Our target is peptidase S14 ClpP from Hyphomicrobiales: MEGWDLEHPARHSMTFHDDSVSHEQDRSAPSRDKLLFQPNISINGLIDDETVSFFLGRLETVRKDGQDMIMELNTSGGDADAARRVALEVRLFRRHSGRNAFCVGKTKVYSAGVTIFAAFPKQNRFLTEDAVLLVHERRMETNIALNGPMQSCIQVVREQLALLETSQRLEMEGFRELVEGSSLSADELYRQATQNCYIHAAEALTLGMIGGVLR

We start from this nanobody, numbered sequentially along its chain: QVQLQESGGGLVQAGGSLRLSCTASGRTISRFVMGWFRQAPGKEREFVATVYGKGGHTDYADSVKGRFTISRDNAKNTVYLQMNSLKPEDTAVYYCAAIDIYDALPGGEYEYWGQGTQVTVSS

The two are predicted to dock like this:
Amino acid sequence: MEGWDLEHPARHSMTFHDDSVSHEQDRSAPSRDKLLFQPNISINGLIDDETVSFFLGRLETVRKDGQDMIMELNTSGGDADAARRVALEVRLFRRHSGRNAFCVGKTKVYSAGVTIFAAFPKQNRFLTEDAVLLVHERRMETNIALNGPMQSCIQVVREQLALLETSQRLEMEGFRELVEGSSLSADELYRQATQNCYIHAAEALTLGMIGGVLR
Amino acid sequence: QVQLQESGGGLVQAGGSLRLSCTASGRTISRFVMGWFRQAPGKEREFVATVYGKGGHTDYADSVKGRFTISRDNAKNTVYLQMNSLKPEDTAVYYCAAIDIYDALPGGEYEYWGQGTQVTVSS
């Protein structure tokens, strides 16, 4: 618990008001060195089903070791549903493990990667100085074959519309999670995301989206 | 190095208002997270408010939410604390503090501190 020197009278904690933290076990925030150099889960590269399987394997070890989760994340994005699966597991760990979860975005946290990043409490999110968040509107690329009776064609289009509407709703949930308690509203983030929203590390901190910038 | 000088303290009646200023010299405050703290006699220094950057996020202690407003004017190299609906419990020495945004972490310490300005709220 006490890993710092209390001899200096000018030592006063920077306060980050998040009442949800006051209900957990008394655990100090990890040092800059621990966040930078001692992650126990590393996600580097595209997010897909293999990423989910890898993460679940690492998560099992983290649960057994009794440690907080410290994820490092560097990604250009990937499969949105795979990212949501990882995000779910982060939220379950936070809720049920009695431990803290921290995420350090390194270099890039793009697209589906932001979904994972947003699953961590904002005071436990960190970006390296060079890091950039990219939030953009989810893209769909598919062909709809309309072949057969008019009623069947109508049903195919309805099924695709339902998929799009569900995907958009889930995307908005992710945006709300990222900006909760920050200076940026989810509606404003969505508006910017339609033309790609790049948020650099210092700006993310200024907006209240993260707990700190690491260098 | 950054030097911080608070001003605007004084005696005010309960329910009144006061505006504190903190002027920085040495460097511009544009890259700094700026904060206000206060210390009443016999008590530990406590957090009051933080502002992260121009147009940026602000945080407040629960005891002052809705009554105090932190703001900054980077052109004047100054941060302000507007204190409204003052209570005797707000009586304290108010300190301005600053830390480079790249050094600011939760639970971390502010690097630069002013000398403080006395605010006294009479009943």
């Amino acid at each position: 618990m006490e890993g710092w020197d209390l001899e200096h009278p000018a030592r006063h904690s920077m306060t980050f008001h998040d009442d949800s933290v006051s209900h957990e076990q008394d655990r100090s925030a990890p040092s800059r060195d621990k966040l930078l150099f001692q992650p126990n889960i590393s996600i580097n590269g595209l997010i897909d089903d293999e990423t989910v399987s890898f993460f679940l394997g690492r998560l099992e070890t983290v649960r057994k070791d009794g440690q907080d989760m410290i994820m490092e994340l560097n990604t250009s994005g990937g499969d949105a549903d795979a990212a949501r699966r990882v995000a779910l597991e982060v939220r379950l760990f936070r809720r049920h493990s009695g431990r803290n979860a921290f995420c350090v975005g390194k270099t890039k946290v793009y697209s589906a990667g932001v979904t994972i990043f947003a699953a961590f409490p904002k005071q436990n999110r960190f970006l390296t100085e060079d890091a950039v968040l990219l939030v953009h509107e989810r893209r769909m690329e598919t062909n709809i074959a309309l072949n057969g009776p008019m009623q069947s064609c109508i049903q195919v289009v309805r099924e695709q519309l339902a998929l799009l509407e569900t995907s958009q709703r889930l995307e908005m949930e992710g945006f709300r999670e990222l900006v909760e308690g920050s200076s940026l509203s989810a509606d404003e983030l969505y508006r910017q995301a339609t033309q790609n929203c790049y948020i650099h590390a210092a700006e993310a901190l200024t907006l209240g989206m993260i707990g700190g910038v690491l260098r | 190095q950054v030097q911080l000088q608070e001003s605007g303290g004084g005696l005010v009646q309960a329910g009144g208002s006061l505006r504190l200023s903190c002027t920085a010299s040495g460097r511009t405050i544009s890259r700094f997270v700026m904060g206000w703290f206060r210390q009443a006699p016999g008590k530990e220094r406590e957090f009051v408010a933080t502002v992260y950057g121009k147009g940026g996020h602000t945080d407040y202690a629960d005891s002052v939410k809705g009554r105090f407003t932190i703001s900054r004017d980077n052109a004047k190299n100054t941060v302000y604390l507007q204190m409204n609906s003052l209570k005797p419990e707000d009586t304290a020495v108010y300190y301005c503090a600053a830390i480079d945004i790249y050094d600011a972490l939760p639970g971390g310490e502010y690097e630069y501190w002013g000398q403080g300005t006395q605010v006294t709220v009479s009943s």

Every structure and every change in binding we discuss is computed, not measured.

We begin with Tyr52Phe/Lys54Asp/Leu105Phe. The binder's Tyr52 rests on target Leu205 and Thr206, and its Lys54 grazes that threonine. In CDR3, Leu105 lies against target Arg32 and Phe126. The predicted verdict on binding: greatly worsened. The variant cannot be placed reliably on the target, so we have no contacts to explain why.

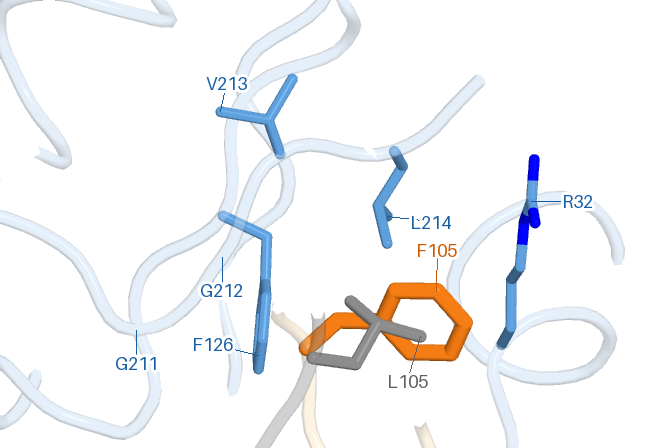
Leu105Phe near target Arg32, Phe126 and Leu214, with the old side chain gray, the new one orange and target residues blue. In every panel, a dashed line is a polar contact in that particular model; a bond that most other predictions lack is treated as absent in the text.

Next comes Leu105Phe/Gly107Thr/Gly108Tyr, all in CDR3. Besides replacing that same leucine, it changes Gly107, which hydrogen-bonds backbone to backbone with target Met14, and Gly108, which brushes target Ser13 and Met14. If these substitutions are made, the binder is expected to bind far worse. No dependable pose emerges. Glycine permits unusual backbone angles, so losing two may distort the loop.

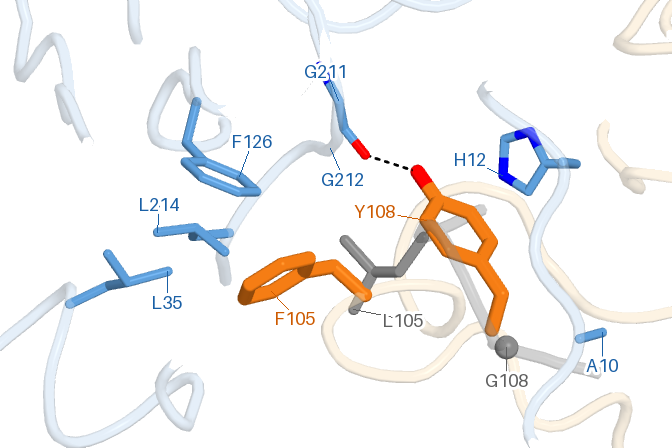
Leu105Phe and Gly108Tyr with target Ala10, His12, Leu35 and Phe126.

Now take Ile99Val/Leu105Phe/Glu111Asp. In CDR3, Ile99 skims target Met14, Leu105 meets target Arg32 and Phe126, and Glu111 has no regular partner. On this prediction, binding would be about the same, so the starting design remains the current lead. Binder Phe105 additionally reaches target Ser31, Leu35 and Leu214, and binder Ala104 gains a backbone hydrogen bond with target Val213. The other two new residues make no lasting contact. A ring seems to fit here, though extra contacts need not mean an advantage.

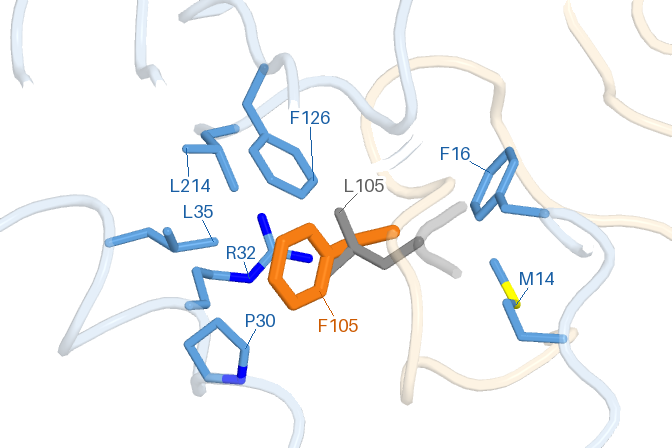
Leu105Phe among target Arg32, Leu35, Phe126 and Leu214.

Arg31Ser/Gly56Ser/Ile99Asp changes all three binder loops. Arg31 sits near the like-charged target Arg215, Gly56 grazes target Ser183 and Thr206, and Ile99 skims target Met14. The computed verdict on binding: much worsened. There is no trustworthy pose, but the lost glycine or a charge replacing a hydrophobic side chain could be responsible.

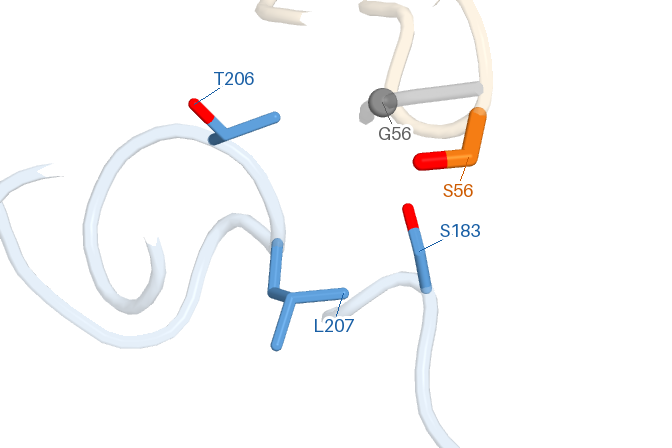
Gly56Ser, laid onto the earlier design's pose, near target Ser183, Thr206 and Leu207.

Consider Gly53Ser/Gly56Lys/Gly107Lys. The two CDR2 glycines lightly touch target Thr206, with Gly56 also near target Ser183, while binder Gly107 bonds to the backbone of target Met14. With these substitutions, the binder is predicted to bind far worse. Its placement is again uncertain. Perhaps these turns lack room for side chains.

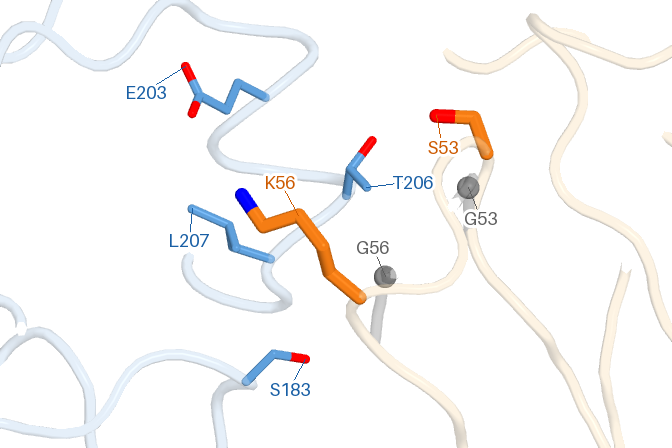
Gly56Lys and Gly53Ser, laid onto the earlier design's pose, beside target Ser183, Glu203 and Thr206.

We turn to Ile99Val/Ala104Tyr. Both CDR3 residues meet target Met14, the alanine more fully. On this prediction, the pair would make binding stronger, and the variant becomes the current lead. The binder shifts, setting Tyr104 against target Leu205 and Gly211, while its Val99 has no steady partner. Binder His57 loses its backbone bond to target Thr206, and binder Tyr110 leaves target Met14. The ring plausibly covers surface that alanine cannot, though the two substitutions are not separated here.

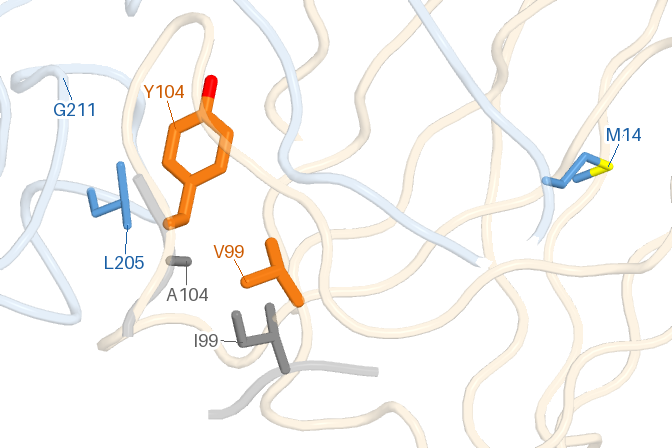
Ala104Tyr and Ile99Val with target Met14, Leu205 and Gly211.

From there we try Val33Ile/Tyr104Ala. In CDR1, Val33 now has no consistent contact, while binder Tyr104 covers target Leu205 and Gly211. The modelled verdict on binding: worsened. The pose moves, with binder Ile33 just reaching target Leu205 and the alanine only brushing target Gly211 through Val213. Contacts are traded elsewhere too, but losing the ring is a likely cost.

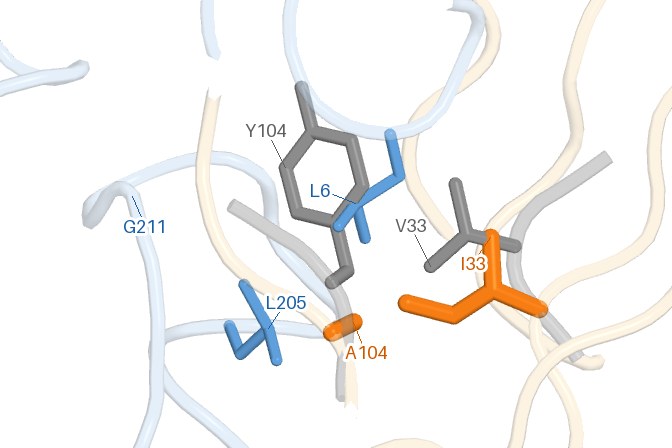
Tyr104Ala and Val33Ile near target Leu205 and Gly211.

What about Tyr52Arg/Tyr104Thr? Both binder tyrosines lean on target Leu205, the first also on Thr206 and the second on Gly211. If we replace them this way, the binder is expected to bind much worse. In a shifted pose, both new residues touch target Phe16. The arginine hydrogen-bonds to the target backbone at Leu205 and Ile210, and the threonine bonds with target Arg32 and Val213. However, binder His57 and Asp103 lose their bonds to target Lys122 and Arg32. New polar contacts apparently cannot repay those losses and two missing rings.

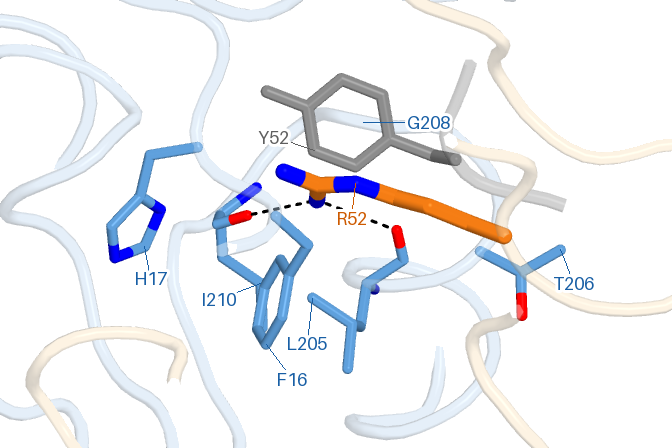
Tyr52Arg with target Phe16, Leu205, Thr206 and Ile210.

In Ile101Leu/Leu105Phe, the binder's isoleucine starts against target Ala202 and Leu205, and its leucine against target Arg32 and Phe126. On this prediction, binding would be essentially no different, and we keep the current lead. As the pose adjusts, binder Leu101 adds target Thr206, and binder Phe105 adds target Leu35 and Leu214. Both sites seem to tolerate these hydrophobic exchanges.

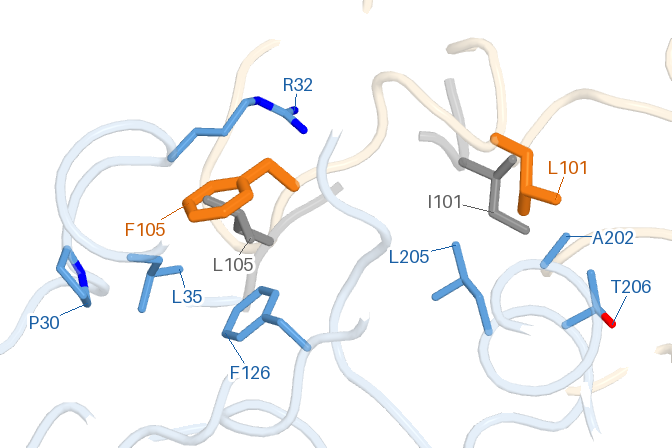
Leu105Phe and Ile101Leu with target Leu35, Phe126, Ala202 and Leu205.

Next is Gly53Ser/Asp59His/Tyr102Gln. In CDR2, Gly53 grazes target Thr206 and Asp59 forms a salt bridge with target Lys122. Binder Tyr102 lies across target Glu129, Ala202, Val213 and Arg215, its backbone bonding to target Arg32. The predicted verdict on binding: sharply worsened. No reliable pose remains, and any of the three losses could matter.

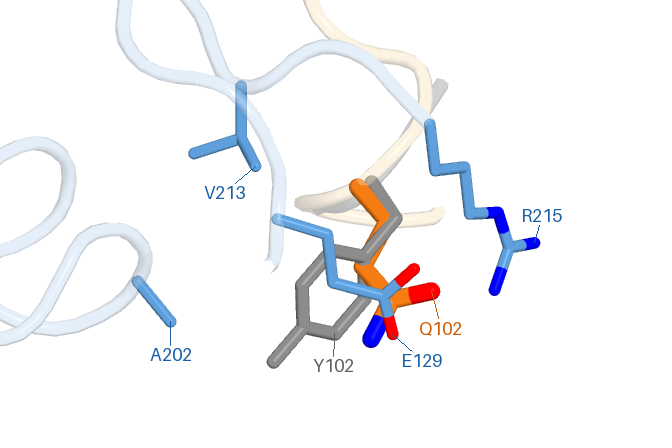
Tyr102Gln, laid onto the earlier design's pose, with target Glu129, Ala202, Val213 and Arg215.

Arg31Glu/Thr58Ala/Tyr104Ala reverses a binder charge near target Arg215, trims a CDR2 threonine with no regular partner, and removes the ring that rests on target Leu205 and Gly211. If these changes are made, the binder is predicted to bind worse. It shifts, its Ala104 only skims the surface, and its Asp103 loses a salt bridge with target Arg215. The missing ring is again a suspect.

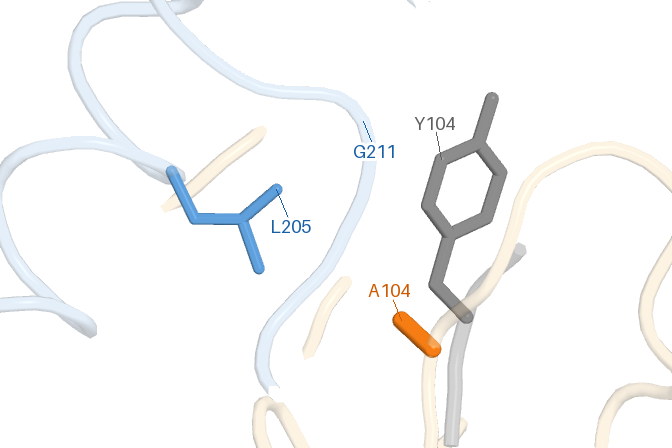
Tyr104Ala beside target Leu205 and Gly211.

Now we apply Tyr52Phe/Lys54Asp/Leu105Phe to the current lead. As before, binder Tyr52 rests on target Leu205 and Thr206, binder Lys54 grazes that threonine, and binder Leu105 meets target Arg32 and Phe126. On this prediction, binding would be stronger, and all three substitutions carry forward. In the shifted binder, Phe105 nestles among target Ser31, Arg32, Leu35, Phe126 and Leu214. Binder Phe52 keeps target Leu205, and binder Asp54 has no stable contact. Binder His57 swaps its hydrogen bond with target Lys122 for one to the backbone of target Leu205. This same trio fares very badly in the starting design, so its effect appears to depend on Ile99Val/Ala104Tyr, perhaps because that pair reseats the binder.

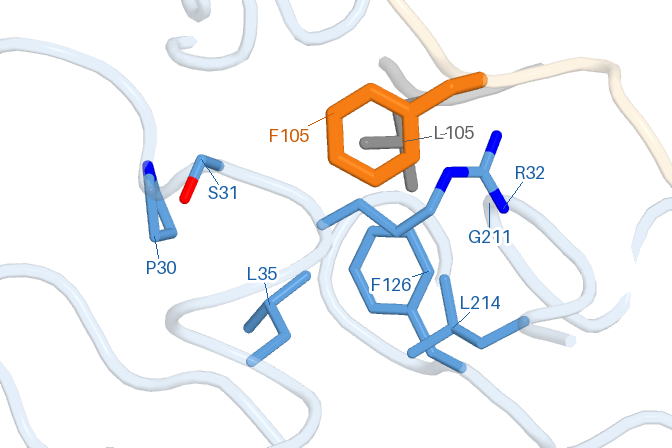
Leu105Phe among target Ser31, Arg32, Leu35, Phe126 and Leu214.

Asp54Pro/Asp59Gly/Phe105Gly removes the binder's ring from the patch around target Phe126, along with two CDR2 aspartates now without steady contacts. The computed verdict on binding: greatly worsened. No convincing pose emerges. Vacating the hydrophobic patch may be costly, as may altering the CDR2 backbone.

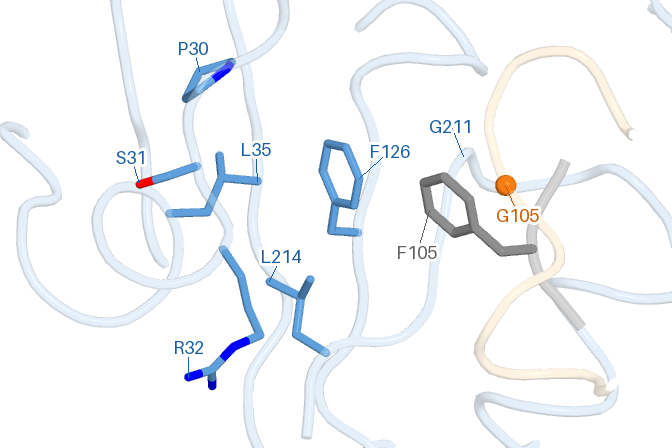
Phe105Gly with target Arg32, Leu35, Phe126 and Leu214.

Arg31Glu/Phe32Leu/Val33Ile lies in CDR1, where Arg31 is near target Arg215 and the other two have no lasting contact. With these substitutions, the binder is expected to bind better, and this becomes the current lead. In the shifted binder, Ile33 meets target Leu205 as Ile101 and His57 release it, and the Gly55 backbone bonds to target Ser183 and Thr206. Relieved repulsion and new packing may both contribute.

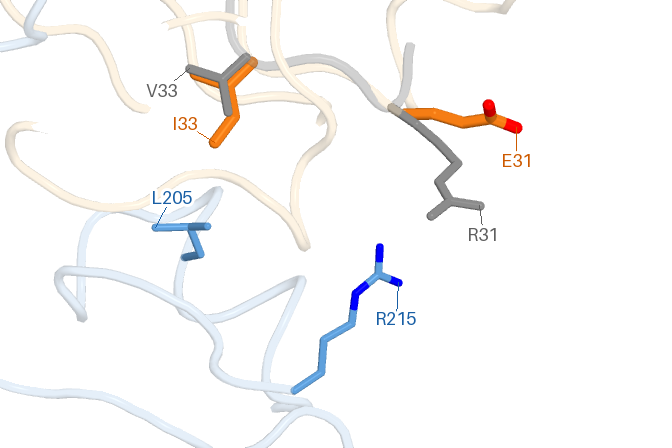
Val33Ile and Arg31Glu with target Leu205 and Arg215.

Now take Gly53Gln/Pro106Met. The binder's glycine brushes target Thr206, and its proline sits on target Phe126 and Gly211. On this prediction, binding would be far weaker. Without a credible pose, we can only suspect disturbed loop shapes.

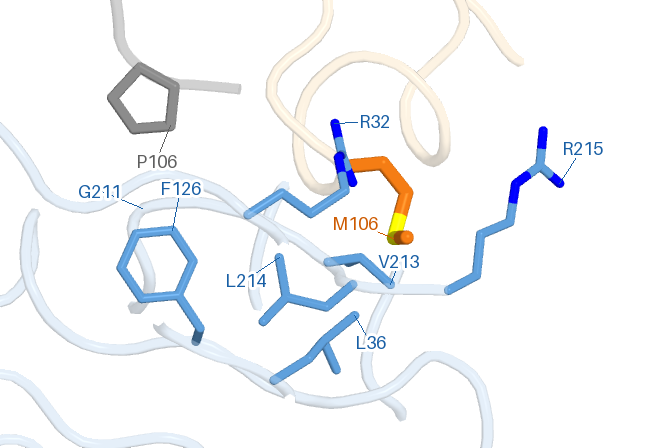
Pro106Met, laid onto the earlier design's pose, near target Phe126 and Gly211.

The best design, predicted to bind far better than the start, carries Arg31Glu/Phe32Leu/Val33Ile/Tyr52Phe/Lys54Asp/Ile99Val/Ala104Tyr/Leu105Phe: QVQLQESGGGLVQAGGSLRLSCTASGRTISELIMGWFRQAPGKEREFVATVFGDGGHTDYADSVKGRFTISRDNAKNTVYLQMNSLKPEDTAVYYCAAVDIYDYFPGGEYEYWGQGTQVTVSS

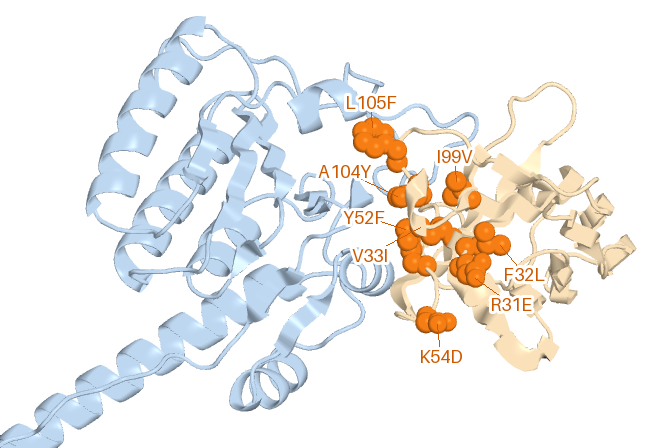
The final complex, with the target pale blue, the binder pale orange and the changed side chains as orange spheres.

The predictions favor hydrophobic cover for target Leu205, from binder Ile33 and rings at 52 and 104. They favor leucine or phenylalanine at binder position 105, beside Pro106, against target Phe126. Binder Ile101 and Tyr102 cover target Ala202, while the CDR2 backbone bonds to target Thr206 and binder His57 to target Lys122. The predictions disfavor variants that shrink binder positions 104 or 105, make the contacting rings into polar side chains, or replace the loop glycines or Pro106, although each of those changes comes in combination with others.